Student: A methionine sits among isoleucines on a helical face of our target, a death-on-curing family toxin from an Enterobacterales type II toxin-antitoxin system.

The target is: MNWIDADQLIHIHDRLLQYGKGVPGMPDPDRASAICSRILNRHYYEGVNDIFELAATYLVAVARGHIFNDANKRTALMTTIIFLGNNSILLQYEGFDLEELTVGAATGEYPPERVADMLRKLAGRDE

The starting nanobody is: QVQLVESGGGLVQPGRSLRLSCAASGYTVEDYLMAWYRQAPGKQRELVASIFGDFPPNYADSVKGRFTISRDNGKNTVYLQMNSLKPEDTAVYYCNVQFGDYWGQGTQVTVSS

Folding the sequences together gives this model.
């Protein structure tokens, strides 16, 4: 399984900030590492093997985590897409409101299980 | 002002190759998630390939191993190299900036004997 580490997460954010303009930087530099470690702990110690549950963990944790001064939701969404793509899963999201999904994840309206189900549907994997 | 201009489409025989180009102006392609979509007659538009920064490109299963997305930052241009073309690749191909509303006008690719 190909993970997104903290350096990659910060790199994704920095690229997106150039697109949308926002306040650069991180209030707590250790937060990115803590979030990436939380996803690894879910896999290795909590036995989570489902790629969509792990992807949902990235989306929720980064969107809610206040890692950056700005662009946390956009970074969460992009990180999730890149994580799935690094693991050979392409989301087909034409016509789907990805912003609404990300906001719902950030506010707690969509718990991680619901986020995983929605991602699974976008990948055509919703058995 | 943001513009995306696709080119390189045409009529080709099965097994041949085409290279599509998407020239962008008004922003830097390296900083965005750039994508190629296609829409066959009577079908929904589908994502074919995407590229972002230095991360590996992603591909739809139907084109893996045959299509390659790439970027030339000096020309501010994204490419789709399409090898081993099949009749089912027939579609209008669109360039897109993901999470933005900017689409090109599309370029027709027809694969037929």
């Amino acid at each position: 399984m190909n993970w997104i580490d903290a350096d990659q997460l910060i790199h994704i954010h920095d690229r997106l900030l150039q697109y949308g303009k926002g306040v650069p930087g991180m209030p707590d530099p250790d937060r990115a590492s803590a979030i990436c470690s939380r996803i690894l702990n879910r896999h290795y110690y909590e036995g989570v093997n489902d790629i969509f549950e792990l992807a949902a963990t990235y989306l929720v944790a980064v969107a809610r985590g206040h890692i950056f001064n700005d662009a946390n939701k956009r970074t969460a969404l992009m990180t999730t897409i890149i994580f799935l793509g690094n693991n050979s899963i392409l989301l087909q999201y034409e016509g789907f409101d990805l912003e609404e999904l990300t906001v719902g994840a950030a506010t707690g309206e969509y718990p991680p299980e619901r986020v995983a189900d929605m991602l699974r549907k976008l990948a055509g994997r919703d058995e | 002002q943001v513009q995306l201009v696709e080119s390189g489409g045409g009529l080709v025989q099965p097994g041949r190759s085409l290279r599509l180009s998407c020239a962008a102006s008004g922003y830097t392609v390296e900083d965005y998630l750039m994508a190629w979509y296609r829409q066959a007659p009577g079908k929904q538009r589908e994502l074919v390939a995407s590229i972002f920064g230095d991360f590996p490109p992603n591909y739809a299963d139907s084109v893996k191993g045959r299509f390659t997305i790439s970027r030339d930052n000096g020309k501010n241009t994204v490419y789709l190299q399409m090898n081993s073309l099949k009749p089912e690749d027939t579609a209008v191909y669109y360039c897109n900036v993901q999470f933005g509303d900017y689409w090109g006008q599309g370029t027709q690719v027809t694969v037929s004997s």

How are mutants judged?

Tutor: Structures and binding outcomes alike are computed, not measured. Each nanobody mutant is compared with the incumbent, the best design so far. Numbering is sequential along each chain, not an antibody scheme.

Student: Does D31M with Y59E reduce affinity?

Tutor: Yes, predicted affinity decreases. Binder Asp31, in CDR1, forms a salt bridge with target Arg15. Methionine gives that up, lying against target Gln18 and Tyr19, while binder Gln98 loses its hydrogen bond to target Tyr93. Those losses may explain it, though Y59E, which only grazes target Leu90, could contribute.

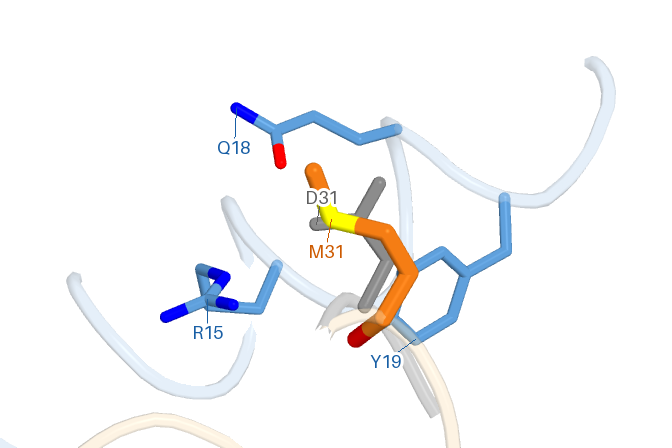
D31M, with the old side chain gray, the new one orange, and target Arg15, Gln18 and Tyr19 blue. Dashes in these pictures mark polar contacts in a single prediction; the description keeps to bonds found in a majority of the models.

Student: How would L33V with F99M change the interaction?

Tutor: It would weaken greatly in the prediction. Binder Leu33 rests on target Met78, and CDR3's Phe99 covers target Leu77, Met78 and Ile81. Smaller side chains may underfill this hydrophobic patch, but the mutant cannot be placed reliably.

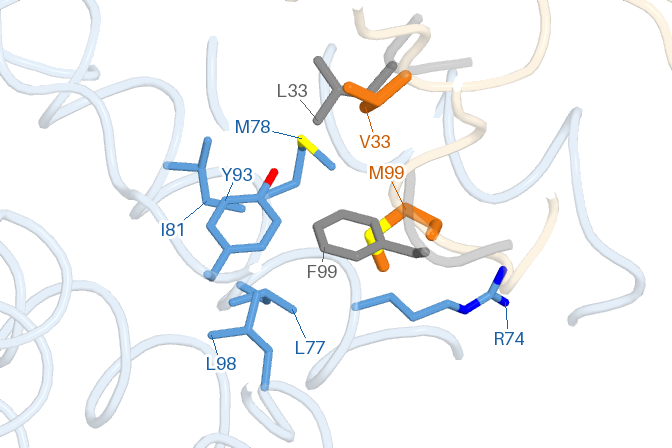
F99M and L33V near target Leu77, Met78 and Ile81.

Student: Is F55Y with F99Y worth synthesizing for tighter binding?

Tutor: No, it is predicted to bind far worse, with no dependable arrangement on the target. CDR2's Phe55 lies against target Gln8, His11, Ile12 and Ile82. Both mutations add a hydroxyl near nonpolar surface, where shedding water may be costly.

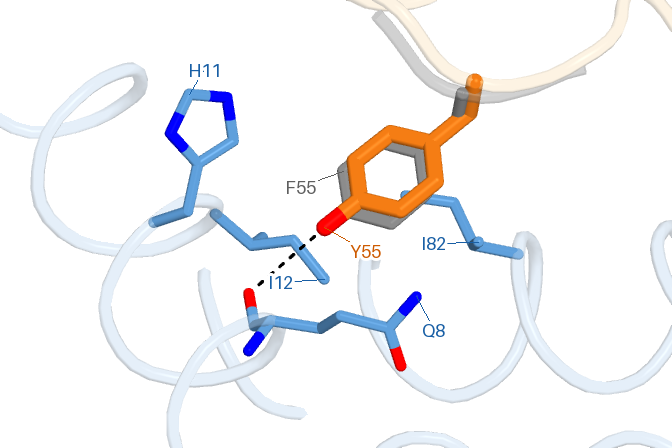
F55Y beside target Gln8, His11, Ile12 and Ile82.

Student: Does L33F with N58A reduce affinity?

Tutor: No, predicted affinity increases, and this becomes the incumbent. Binder Phe33 reaches target Ile81 as well as Met78, while CDR2's Ala58 keeps the contact with target Gly85. Binder Phe55 gains target Ile4 and binder Pro56 gains target Asn86, although binder Glu30 loses its salt bridge to target Arg15. Fuller packing plausibly outweighs that loss, but neither mutation can take sole credit.

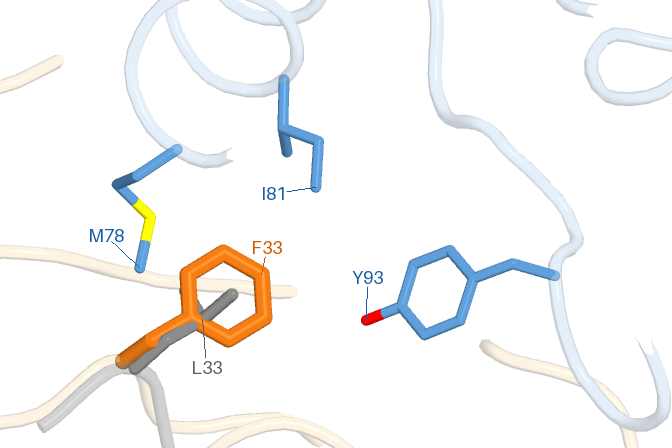
L33F beside target Met78, Ile81 and Tyr93.

Student: What would F33V with P56S do to binding?

Tutor: It would weaken modelled binding sharply. Binder Val33 keeps target Met78 but falls short of Ile81, and binder Ser56 only brushes target Asn86, where proline sits snugly. Either loss of packing could matter.

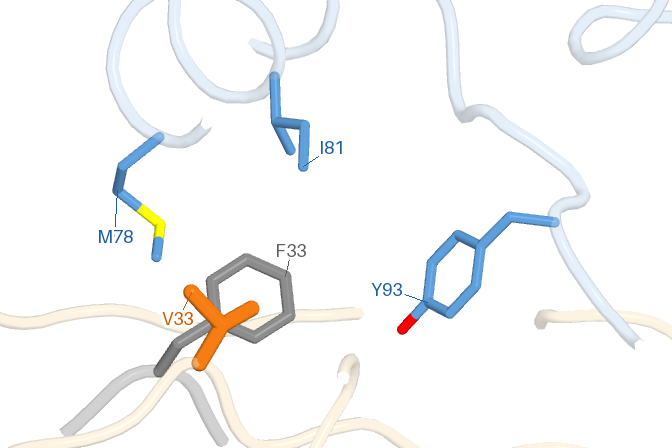
F33V beside target Met78, Ile81 and Tyr93.

Student: Is Y32W with F55I worth making?

Tutor: No, expect much weaker binding. In CDR1, tryptophan meets target Tyr19 just as tyrosine does. Binder Ile55, however, keeps only target Ile82, letting go of Ile4, Gln8 and Ile12. That looks the likelier cause, though this pair cannot establish it.

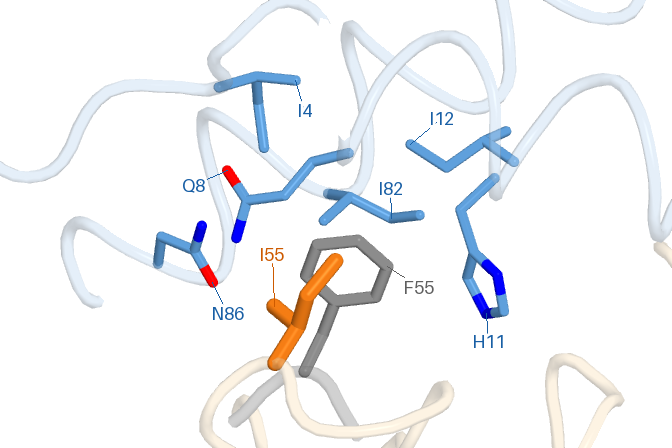
F55I near target Ile4, Gln8, Ile12 and Ile82.

Student: Does F55L with Y59H lower affinity?

Tutor: Yes, computed affinity falls steeply. Binder Leu55 holds target Gln8 and Ile82 but loses Ile4 and Ile12, while binder position 59 still just skims target Leu90. Leucine is hydrophobic, but apparently lacks the reach of a flat ring.

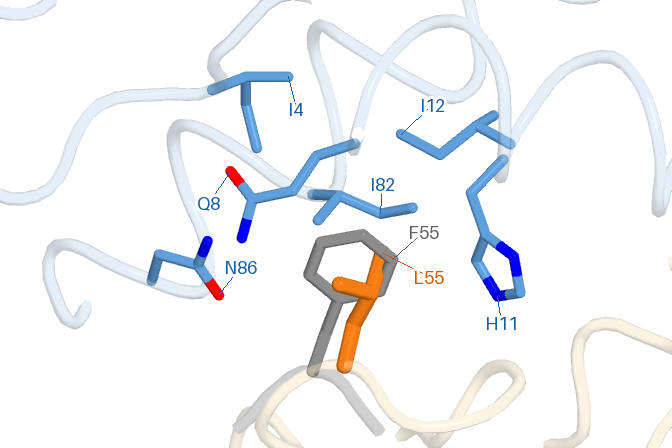
F55L near target Ile4, Gln8, Ile12 and Ile82.

Student: How would F55I alone change the interaction?

Tutor: It would greatly weaken predicted binding, so this mutation suffices without Y32W. Again only target Ile82 remains of the ring's partners, and binder Pro56 leaves target Asn86. A new hydrogen bond from binder Tyr37 to target Tyr93 evidently cannot compensate.

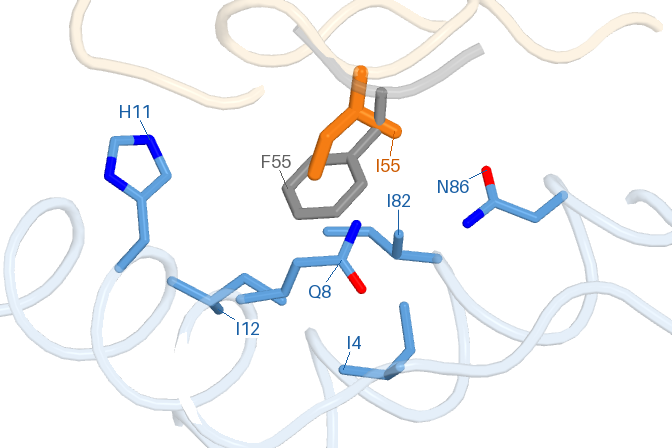
F55I near target Ile4, Gln8, Ile12, Ile82 and Asn86.

Student: Would F99I be worth synthesizing?

Tutor: No, it is predicted to bind worse. In the incumbent, Phe99 touches target Met78, Ile81 and Tyr93, whereas isoleucine finds no lasting contact. The shorter, branched side chain probably cannot span the gap from CDR3.

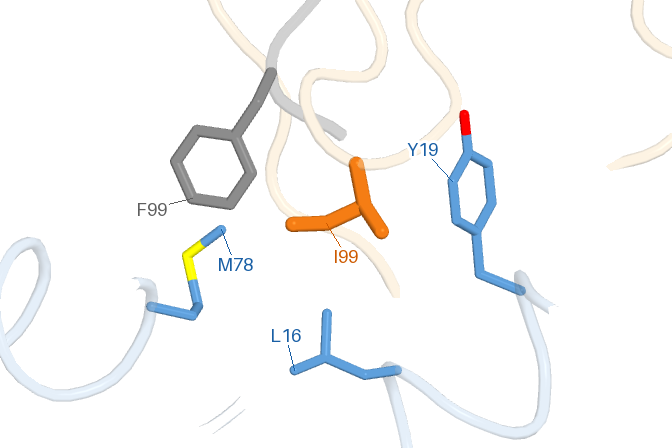
F99I, with the old binder laid onto the new pose, near target Leu16, Tyr19 and Met78.

Student: Does Y32L with M34I reduce affinity?

Tutor: No, modelled affinity rises, and both CDR1 mutations carry forward. Binder Leu32 leans on target Tyr19 as the tyrosine does, and binder position 34 has no stable target contact either way. The contacts don't explain the gain.

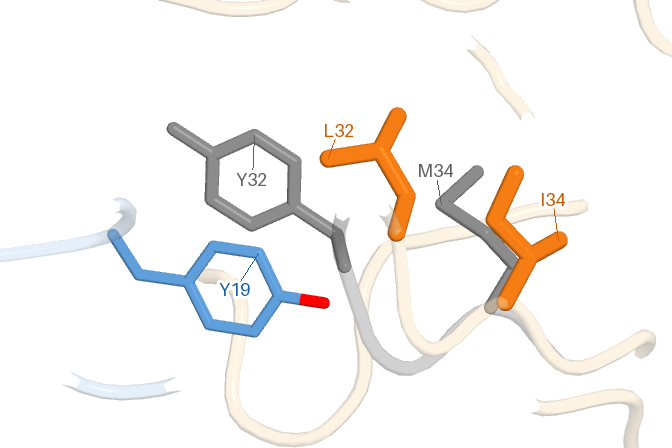
Y32L and M34I shown with target Tyr19.

Student: How would Y27H affect the interaction?

Tutor: It would strengthen it, by prediction, giving a new incumbent. CDR1's Tyr27 hydrogen-bonds to the backbone of target Gln18, which histidine hardly reaches. A backbone hydrogen bond from binder Phe33 to target Tyr19 also disappears. These losses offer no explanation, and they caution against judging a design by hydrogen bonds alone.

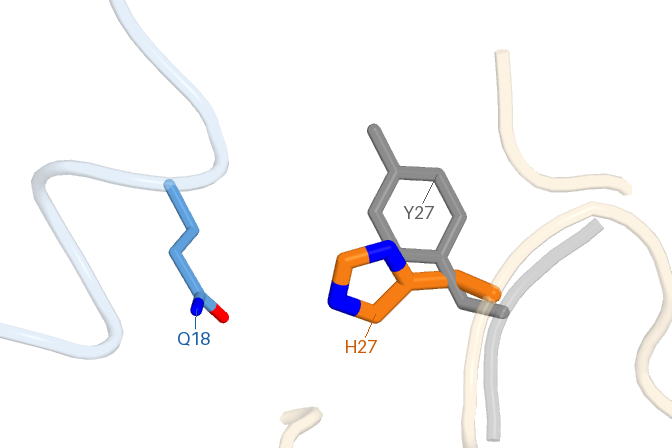
Y27H beside target Gln18.

Student: Is P56N worth making for tighter binding?

Tutor: Probably not; predicted binding looks unchanged, so proline stays. Asparagine preserves the packing against target Asn86 and adds a backbone hydrogen bond to it. That bond may merely repay the cost of taking polar groups out of water.

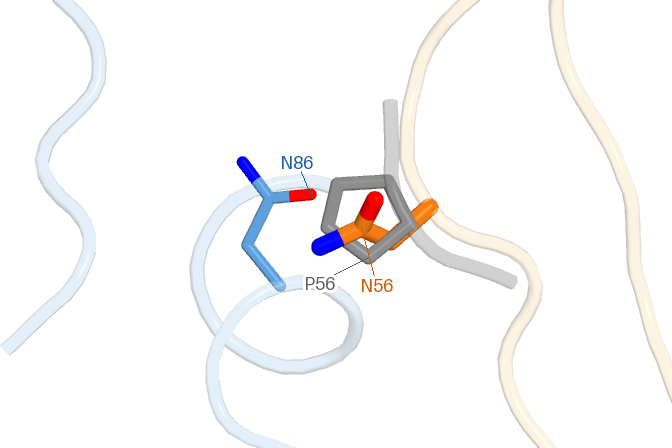
P56N beside target Asn86.

Student: Does F55R with P56K reduce affinity?

Tutor: Yes, predicted affinity drops greatly. Binder Arg55 hydrogen-bonds to target Asn86 and the backbone of Trp3, and binder Lys56 to target Ser88. But the ring's packing against target Gln8, Ile12 and Ile82 is gone, and binder Phe99 loses target Tyr93 and Leu98. Polar bonds seem a poor exchange for that hydrophobic cover.

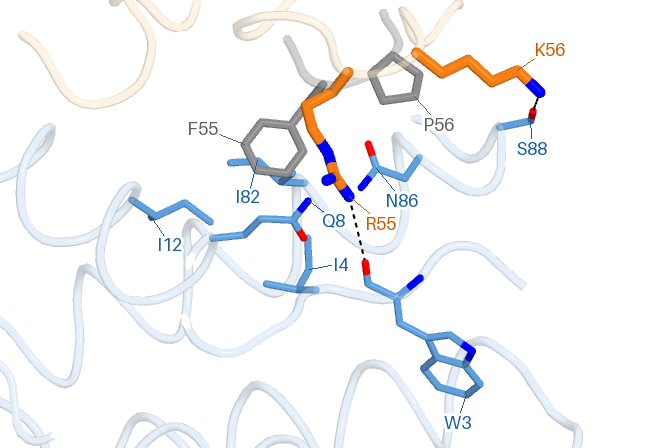
F55R and P56K near target Trp3, Ile12, Ile82, Asn86 and Ser88.

Student: How would F55Y alone change things?

Tutor: It would weaken computed binding. Tyrosine meets the same target residues as phenylalanine, Gln8, Ile12 and Ile82, so no lost partner accounts for it. Its hydroxyl gains no hydrogen bond to the target and may be awkward to accommodate.

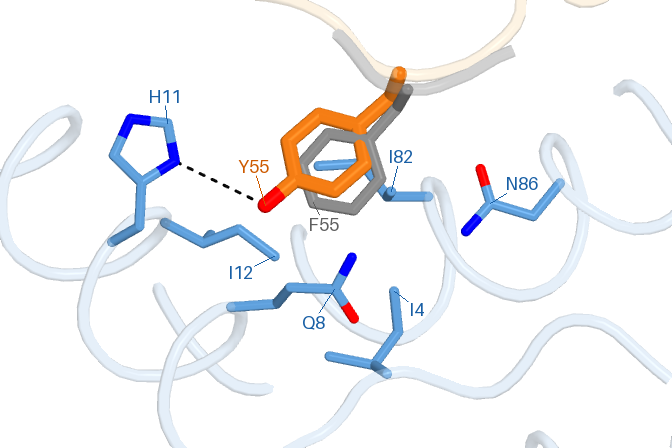
F55Y near target Gln8, Ile12 and Ile82.

Student: Is D31A with F52M worth synthesizing?

Tutor: No, it is expected to bind far worse, and no trustworthy complex emerges. In the incumbent, Asp31 touches target Arg15, while CDR2's Phe52 covers target His11, Ile12, Arg15 and Ile82. Losing that ring could undermine the interface, but its effect cannot be separated from D31A.

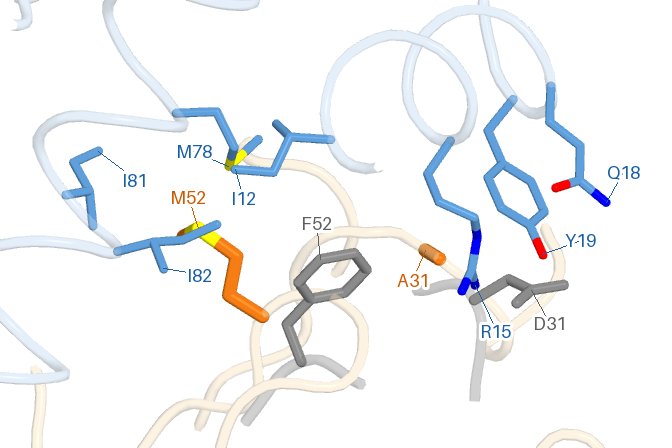
F52M and D31A near target Ile12, Arg15 and Ile82.

Student: Does F33L with F55N lower affinity?

Tutor: Yes, modelled affinity falls a long way. The incumbent's Phe33 now spans target Ile12, Arg15, Leu16, Met78 and Ile82. Leucine retains only Met78, adding a backbone hydrogen bond to target Tyr19. Binder Asn55 trades the ring's packing for a hydrogen bond to target Asn86. Both mutations probably leave nonpolar surface poorly covered.

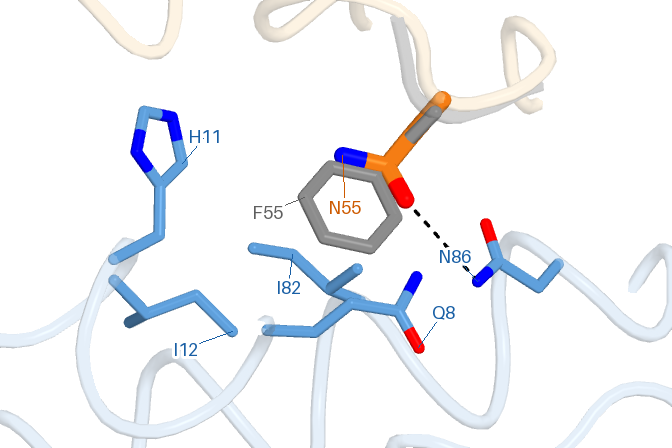
F55N near target Gln8, Ile12, Ile82 and Asn86.

Student: How would D31Q with F55Q change the interaction?

Tutor: It would weaken it severely, according to the prediction. Binder Gln31 keeps target Arg15 and adds hydrogen bonds to Gln18 and Tyr19. Binder Gln55 hydrogen-bonds to target Gln8 and Asn86 and still touches Ile82, but loses Ile12. Once more, added polar contacts apparently cannot replace the ring.

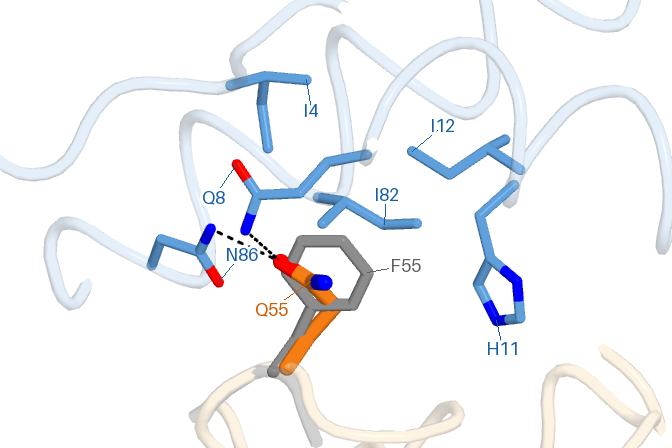
F55Q near target Gln8, Ile12, Ile82 and Asn86.

Student: Which design comes out best overall?

Tutor: The one carrying Y27H, Y32L, L33F, M34I and N58A. It is predicted to bind far better than the start, with a confidently modelled interface.

Its sequence is: QVQLVESGGGLVQPGRSLRLSCAASGHTVEDLFIAWYRQAPGKQRELVASIFGDFPPAYADSVKGRFTISRDNGKNTVYLQMNSLKPEDTAVYYCNVQFGDYWGQGTQVTVSS

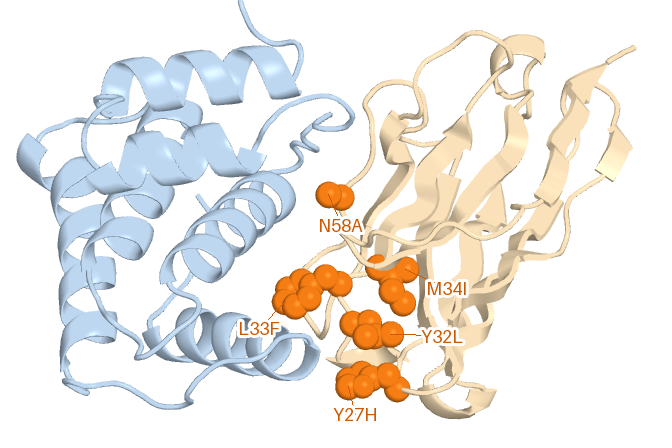
The final complex, with the target pale blue, the binder pale orange and side chains that differ from the start as orange spheres.

Student: So what does this target want from a binder?

Tutor: The predictions favor phenylalanines at binder positions 33, 52, 55 and 99, covering the helical surface around target Ile12, Met78, Ile81 and Ile82. Single mutations support this at 55 and 99, while the evidence at 33 and 52 comes from pairs.

Around that core, the favored binder has Asp31 against target Arg15, Leu32 against target Tyr19, proline or asparagine at 56 against target Asn86, and a small Ala58 against target Gly85. Its His27 and Ile34 have no clear contact role. The framework also takes part, though no mutant tests it: binder Tyr37 and Leu47 engage the target loop around Tyr93, and binder Arg45 and Asp61 form salt bridges with target Glu94 and Arg125, respectively.

The predictions argue against shrinking the core rings, adding hydroxyls to them, or exchanging them for polar or charged side chains, even when new hydrogen bonds result.